The site on this cupin from Enterobacteriaceae mixes acidic side chains with nonpolar patches and exposed loop backbone. A nanobody binding here has to cover the greasy surfaces while repaying each polar group for the water it loses. Whether a mutation strengthens, weakens or maintains binding is decided by calculation, and the structures are likewise computed, not measured.

Target sequence: MEINSVYRIAAGLEQVWQSRVLGAVGNSAIKVIKMGGEGIAAEAHDDFDELLLVLEGALPLVIDGRRFNLAAGDYCFVPKGAVHHVPAGSFGTLLLVDIRDAPLD

Starting nanobody: QVQLQESGGGLVQAGGSLRLSCAASGQTSILGKMGWFRQAPGKEREFVALINLRSGKTYYADSVQGRFTISRDNAETTVYLQMNSLKPEDTAVYYCAAKDKRLRGMDGPYKYWGQGTQVTVSS

Predicted complex (target, then binder):
């Protein structure tokens, strides 16, 4: 049992928008992402919601065509089935909560 | 490694139709989602359509909903975009993209992209 720093972990990530799993709580995976660059191209998923919590920085976010701008301390849920993307201009540290890995077949 | 190759682009008059194809080759069993994006000159690349390769569920941008249909063949190595009722605003380079099945949310970007195929819709 160790105390870890999400900010130190995020600072050590080499690539933006590549998550690092911090751990799991039940069927939920807790992850950290370093935001930046061009963001994330549009995608959708039907089998889970995603919690996005901005720990530091800013997250421009489009969900079903609606633009949101999240600052540090803001969170939102991306509902299952919603098409969403992140345009250019994100920076800082994002906490992500989604589903643990499911069987691949 | 996965390689994607688009085909089927061309010049068409407004109101016409085109069918784009995206052939995936290599380790295609690792793919979970495939989609189409487009980029017009001077504009940012925008989402067009997406298919989940496991469930078959499809998603569309509002601007193409009801006019475009994404599908795949029975062998699951080729994904199609049927484009009907084409408008001059649909003029763009269309790109096929694919994502690893383990990257199910905002866990990472689409890793595989084709070279693009030009679609030009004249008025």
């Amino acid at each position: 049992m160790e105390i870890n720093s999400v900010y130190r972990i995020a600072a050590g990530l080499e690539q933006v928008w590549q998550s690092r799993v911090l751990g799991a709580v039940g069927n939920s995976a807790i992850k950290v992402i370093k935001m930046g660059g061009e963001g994330i191209a549009a995608e959708a998923h039907d089998d889970f919601d995603e919690l996005l919590l901005v720990l530091e920085g800013a997250l421009p976010l489009v969900i079903d065509g609606r633009r949101f701008n999240l600052a540090a301390g803001d969170y939102c849920f991306v509902p299952k089935g919603a098409v969403h993307h992140v345009p250019a201009g994100s920076f800082g540290t994002l906490l992500l909560v989604d589903i643990r890995d499911a069987p691949l077949d | 490694q996965v390689q994607l190759q688009e085909s089927g682009g061309g010049l068409v008059q407004a109101g016409g139709s085109l069918r784009l194809s995206c052939a995936a080759s290599g380790q295609t069993s690792i793919l979970g989602k495939m989609g189409w994006f487009r980029q017009a000159p001077g504009k940012e690349r925008e989402f067009v359509a997406l298919i989940n390769l496991r469930s078959g569920k499809t998603y569309y941008a509002d601007s193409v909903q009801g006019r475009f249909t994404i599908s795949r063949d029975n062998a699951e190595t080729t994904v199609y975009l049927q484009m009907n009722s084409l408008k001059p605003e649909d003029t763009a380079v269309y790109y096929c993209a694919a994502k690893d099945k383990r990257l199910r949310g905002m866990d990472g970007p689409y890793k595989y992209w084709g070279q693009g195929t030009q679609v030009t819709v004249s008025s």

Numbering runs sequentially along each chain, without an antibody scheme. Mutated residues always belong to the binder, and the partners they touch belong to the target. Each mutant is built on and compared with the current lead, initially the starting nanobody.

The first mutant changes Gly105 to Asn and Tyr110 to Ile, both in CDR3. Gly105 grazes target Glu43, His45, Phe48 and Glu50, while Tyr110 covers Ala41 and Glu43 and hydrogen-bonds to the Ala42 backbone. Predicted affinity is much lower. Asn105 finds hydrogen bonds to target His45 and Asp98, but Ile110 keeps only Ala41, and binder Arg104 loses its salt bridge to Asp47. The losses apparently outweigh the gains.

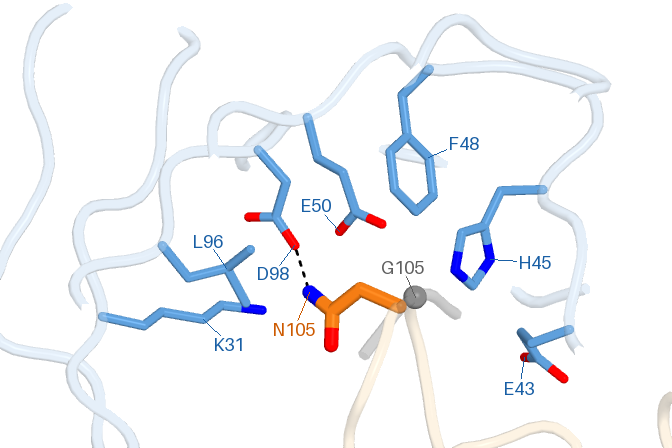
Gly105 to Asn near target His45, Phe48 and Asp98, with the old residue gray, the new one orange and the target blue. Each close-up shows one of several predicted models, with close polar atoms joined by dashes; the text follows the consensus of the predictions, so the two can differ.

Next, Arg104, which pairs with target Asp47 and lies against Phe48, becomes Tyr, alongside Gly105 to Asn and Tyr110 to Val. The calculation strongly disfavors the combination. No reliable binding geometry emerges, so the cause stays open.

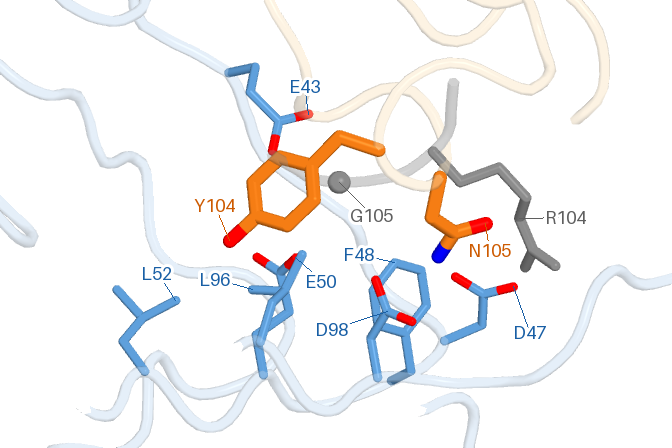
Arg104 to Tyr and Gly105 to Asn, overlaid on the earlier pose near target Asp47, Phe48 and Glu50.

Lys33 to Ser in CDR1 comes with Asp107 to Glu and Tyr110 to Leu in CDR3. Lys33 bonds to target Glu43 and the Ala44 backbone; Asp107 pairs with Lys31 but sits near the like charges of Glu50 and Asp98. This mutant scores far below the lead. Glu107 reaches Ser19 yet stays near Asp98, and neither Ser33 nor Leu110 keeps its predecessor's polar bonds, a plausible cost.

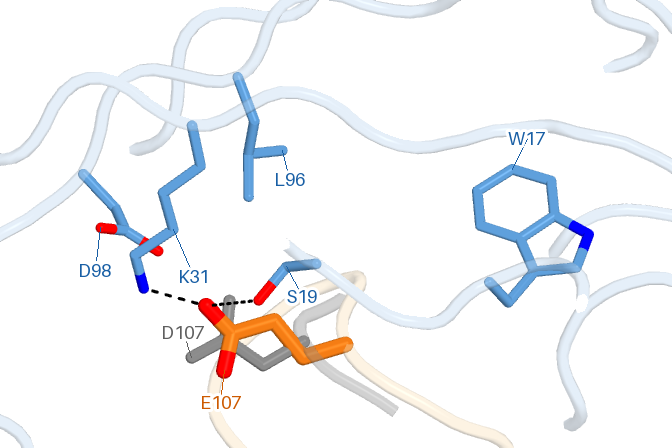
Asp107 to Glu near target Ser19, Lys31 and Asp98.

Lys33 to Pro is paired with Tyr59 to Arg. In CDR2, Tyr59 spans target Ala44, Gly81 and Val83 and hydrogen-bonds to Asp46. The pair is expected to reduce affinity sharply. The pose is uncertain, although proline clearly cannot supply lysine's charge.

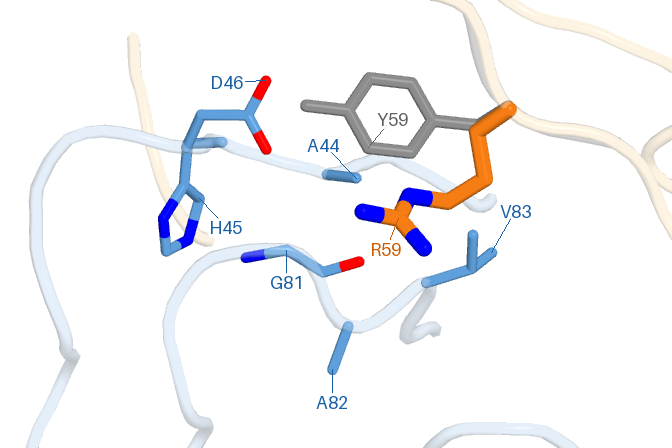
Tyr59 to Arg, overlaid on the earlier pose near target Ala44, Asp46 and Val83.

Leu50 to Lys, Gly108 to Val and Pro109 to Gln follow. Leu50 in CDR2 rests against target Glu43 and Ala44; the other two brush Trp17, with Pro109 also near Ile40. The result is far inferior by the score, with no dependable structure to explain why.

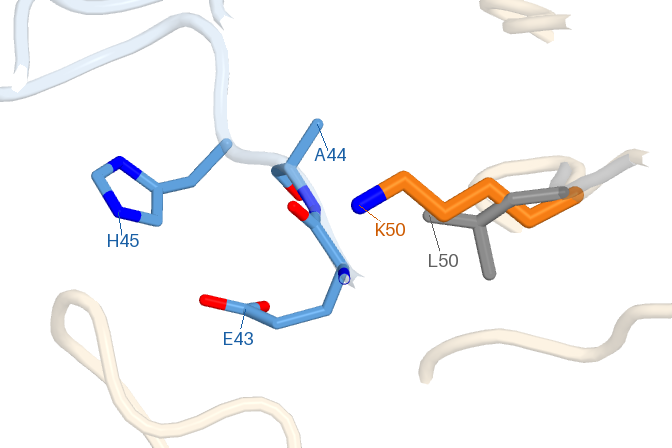
Leu50 to Lys, overlaid on the earlier pose near target Glu43 and Ala44.

Another mutant combines Arg54 to Tyr, Tyr59 to Lys and Lys99 to Arg. Arg54 in CDR2 skims target Leu104, and Lys99 in CDR3 forms a salt bridge with Glu43. Predicted affinity falls steeply, and the placement is too doubtful to interpret.

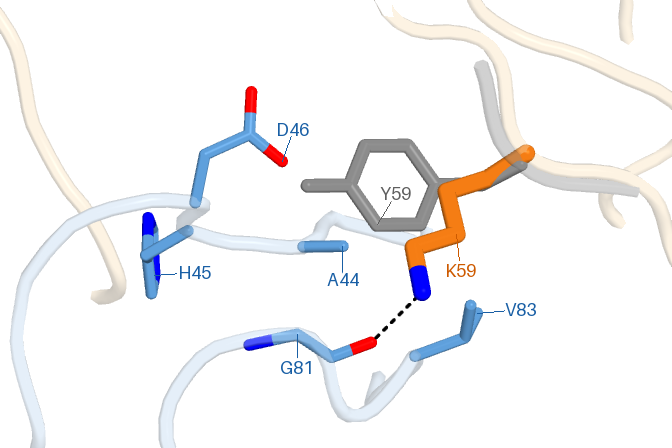
Tyr59 to Lys near target Ala44, Asp46 and Val83.

Lys99 to Arg returns with Arg104 to Tyr, altering the partners of target Glu43 and Asp47. The mutant scores well below the lead. Arg99 preserves its salt bridge, whereas Tyr104 keeps Phe48 but cannot pair with Asp47, making the lost charge a reasonable suspect.

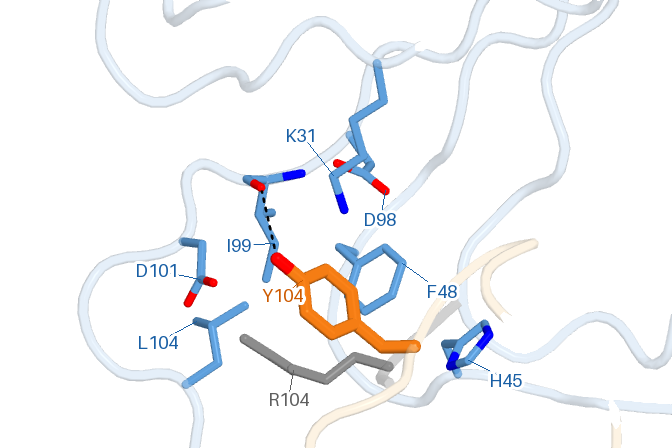
Arg104 to Tyr near target His45 and Phe48.

Leu50 to Ile and Gly108 to Leu accompany Met106 to Ile. In CDR3, Met106 nestles among target Trp17, Glu50, Leu52 and His84. The set is heavily disfavored by the calculation. Ile106 trades Trp17 for Ile40 and Leu96, Ile50 loses Ala44, and Leu108 adds almost nothing. Shape may matter here as much as hydrophobicity.

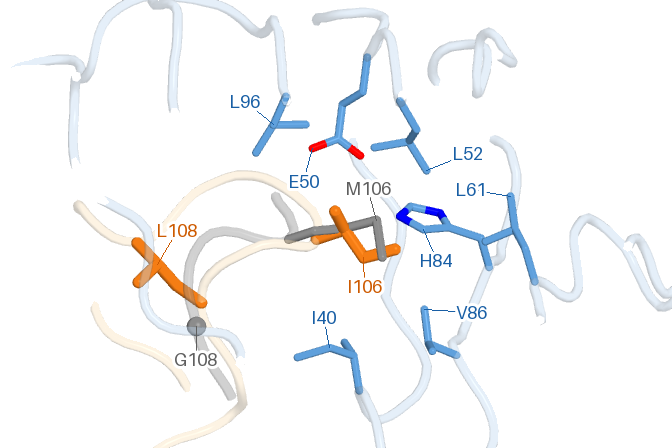
Met106 to Ile and Gly108 to Leu near target Ile40, Leu52, His84 and Leu96.

Leu50 to Ile is then combined with Lys101 to Asn and Arg102 to Lys, at CDR3 positions that lean on target Leu104. Predicted affinity is lower. Lys102 holds that contact, but Asn101 lets go and Ile50 again misses Ala44, suggesting thinner packing.

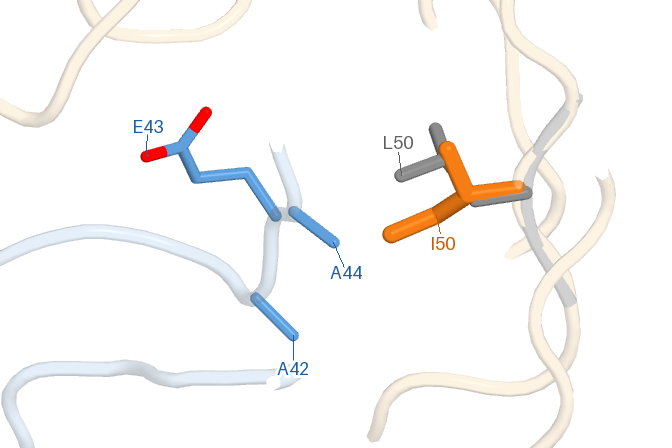
Leu50 to Ile near target Glu43 and Ala44.

Lys33 to Arg changes a partner of target Glu43 and Ala44, while Leu103 to Ala changes a CDR3 residue with no persistent contact. The mutant is inferior by the score. Arg33 retains the Ala44 backbone bond but loses the salt bridge, so equal charge seems not to guarantee equal fit.

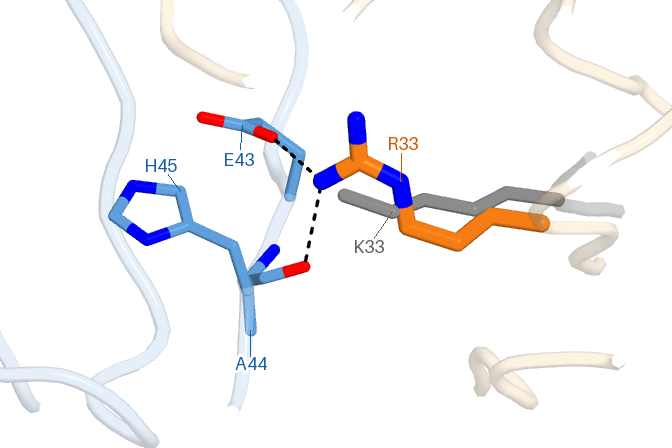
Lys33 to Arg near target Glu43, Ala44 and His45.

Tyr59 to His, Arg104 to Leu and Tyr110 to Val replace residues bonded to target Asp46, Asp47 and Ala42, respectively. Together they are expected to reduce affinity greatly. His59 mimics much of the tyrosine, but the Asp47 and Ala42 bonds vanish, as does the bridge from binder Lys33 to Glu43. These polar losses probably dominate.

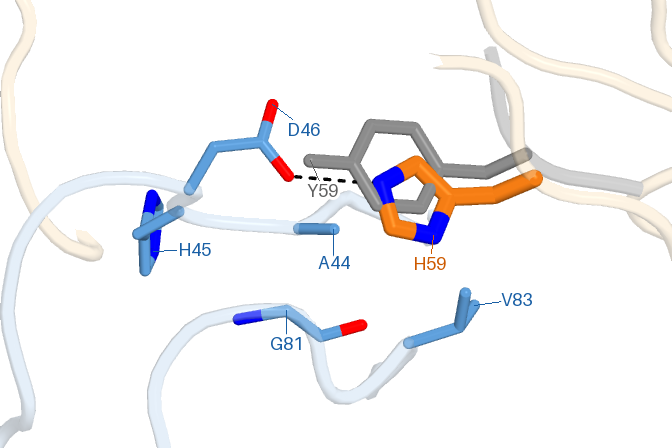
Tyr59 to His near target Asp46, Gly81 and Val83.

Arg102 to Asp and Gly105 to Lys alter a contact with target Leu104 and a light approach to Glu43 and Glu50. This mutant scores below the lead. The pose shifts, Lys105 finds no salt bridge, and binder Arg104 leaves Asp47 and Phe48. Positive charge without a partner appears to buy little.

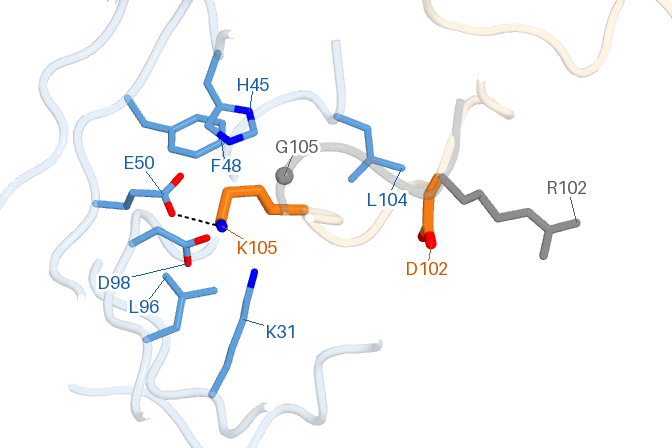
Gly105 to Lys and Arg102 to Asp near target Lys31, Asp98 and Leu104, with the old binder overlaid on the new pose.

Asp107 to Ala removes the carboxylate lying among target Lys31, Glu50 and Asp98, and Tyr110 to Ile removes the ring over Ala41 and Glu43. The calculation disfavors the pair. Ala107 makes only glancing contacts and the Ala42 bond is gone, so any relief of repulsion seems insufficient.

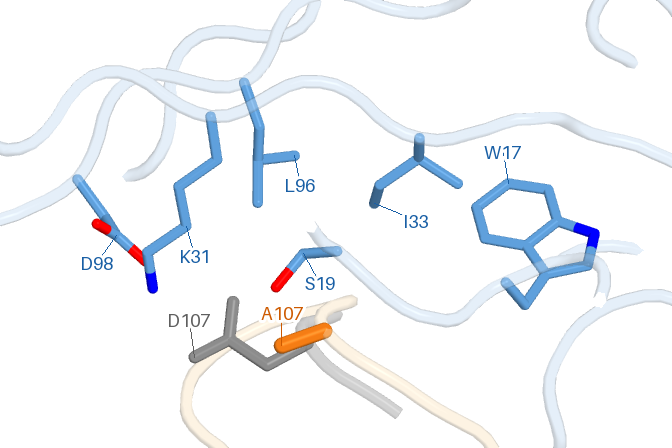
Asp107 to Ala near target Trp17, Ser19, Lys31 and Ile33.

Asp107 to Asn comes with Asn52 to Ser, at a CDR2 position lacking stable contacts, and Pro109 to Leu, at the fringe of target Trp17 and Ile40. Predicted affinity is higher, and all three mutations pass into the new lead. Asn107 hydrogen-bonds to Ser19, Leu109 settles against Trp17 and Ile40, and Ser52 just reaches target Asp105. Binder Lys33 and Arg54 gain salt bridges to Asp105 and Asp47. Shedding an acid while adding packing may explain the gain, though no mutation is isolated.

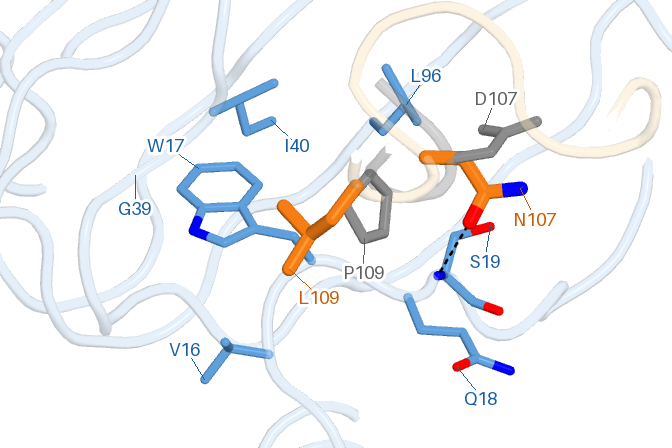
Asp107 to Asn and Pro109 to Leu near target Trp17, Ser19 and Ile40.

On this lead, Ser52 to Ala joins Gly108 to Ala and Tyr110 to His. Gly108 now shares a backbone hydrogen bond with target Trp17, and Tyr110 holds Ala41 and Ala42. The mutant is markedly inferior by the score. Ala108 keeps its bond, but Ala52 and His110 disengage and both recently gained salt bridges disappear, which likely accounts for the drop.

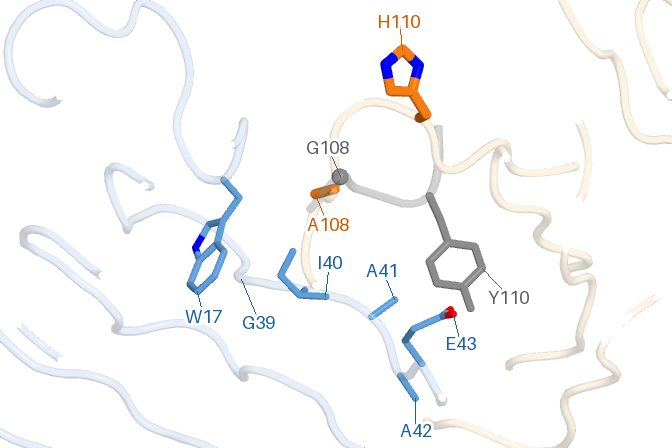
Gly108 to Ala and Tyr110 to His near target Trp17, Ala41 and Ala42.

Met106 to Lys, Asn107 to Leu and Gly108 to Trp rewrite the stretch touching target Trp17, Ser19, Ile40, Glu50 and Leu52. Predicted affinity is far lower. Lys106 retains only Trp17, Leu107 has no lasting partner, and Trp108 meets Ile40 but loses the backbone bond. The loop seems to have lost its seating.

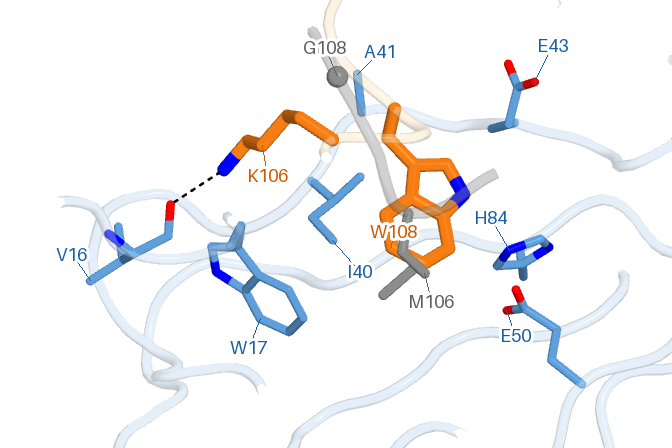
Met106 to Lys and Gly108 to Trp near target Trp17, Ile40 and Glu50, with the old binder overlaid on the new pose.

Lys57 to Met changes a CDR2 residue resting on target Asp46, and Asn107 to Lys changes the partner of Ser19. The pair is expected to enhance affinity and becomes the current lead. The pose shifts: Lys107 lies along Trp17, Ile33 and Ile40, forms salt bridges with Glu43 and Glu50, and hydrogen-bonds to His45. Met57 stays on Asp46, which also attracts binder Lys33, now parted from Glu43, along with Ser52 and Arg54. Lysine's greasy stem and charged tip plausibly suit this mixed pocket, although Met57 may contribute.

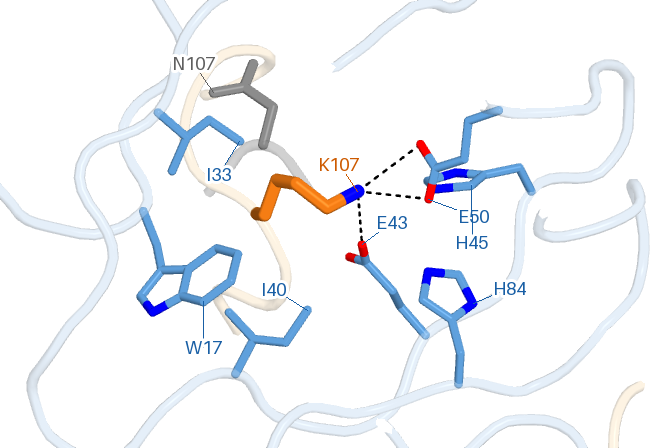
Asn107 to Lys among target Trp17, Ile33, Ile40, Glu43, His45 and Glu50.

Leu50 to Thr, Gly105 to Asp and Gly108 to His come next. Leu50 now only skirts target Glu43 and Ala44, while the glycine backbones bond to Ser19 and Glu43, respectively. The calculation strongly disfavors this mutant. Without a trustworthy pose, crowding of the loop is only a guess.

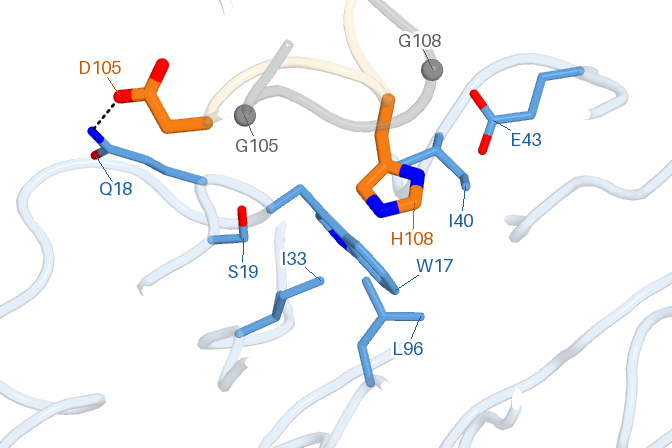
Gly108 to His and Gly105 to Asp near target Trp17, Ser19 and Glu43.

Lys33 to Arg is combined with Gly108 to Tyr. Here Lys33 links target Asp46, Asp105 and the Ala44 backbone, and Gly108 bonds to Glu43. The mutant scores far below the lead, and its pose is too uncertain to assign blame.

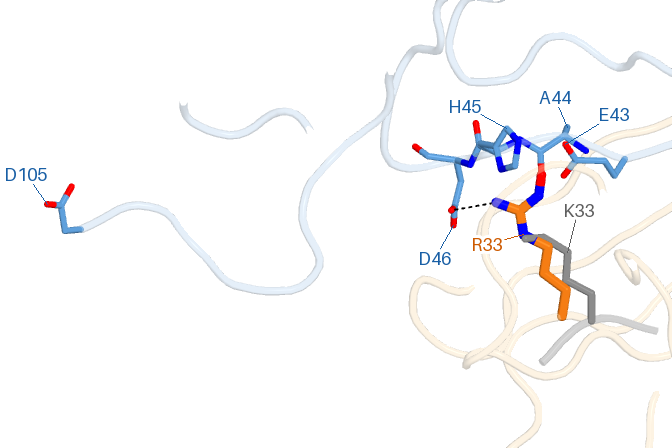
Lys33 to Arg near target Ala44, Asp46 and Asp105.

The best design overall therefore carries Asn52 to Ser, Lys57 to Met, Asp107 to Lys and Pro109 to Leu. Its predicted affinity is far higher than the starting nanobody's, and its interface is modelled with confidence.

Final nanobody: QVQLQESGGGLVQAGGSLRLSCAASGQTSILGKMGWFRQAPGKEREFVALISLRSGMTYYADSVQGRFTISRDNAETTVYLQMNSLKPEDTAVYYCAAKDKRLRGMKGLYKYWGQGTQVTVSS

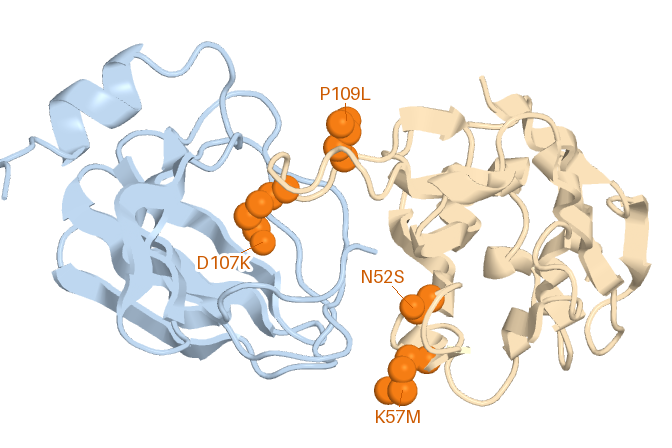
The final complex, with the target pale blue, the binder pale orange and the side chains that differ from the start as orange spheres.

The predictions favor positive charge placed where it can reach this target's acids. Binder Lys107 serves Glu43 and Glu50 while covering a nonpolar wall, and Lys99 also pairs with Glu43. Lys33 and Arg54 engage target Asp46 and Asp105, with Arg54 reaching Asp47 as well, and the small hydroxyls of Ser52 and Ser55 add bonds to Asp46. Around this network, the favored designs keep Met106 against Trp17, framework Phe37 and Phe47 over Ala41, Ala42 and Val83, and tyrosines at 59 and 110, which combine packing with hydrogen bonding.

The calculations argue against an acid at binder position 107, side chains on Gly105 or Gly108, and replacing Lys33, Leu50 or either tyrosine, even with similar residues. Because every mutant carries several mutations, these cautions reflect recurring patterns and do not establish the effect of any single change.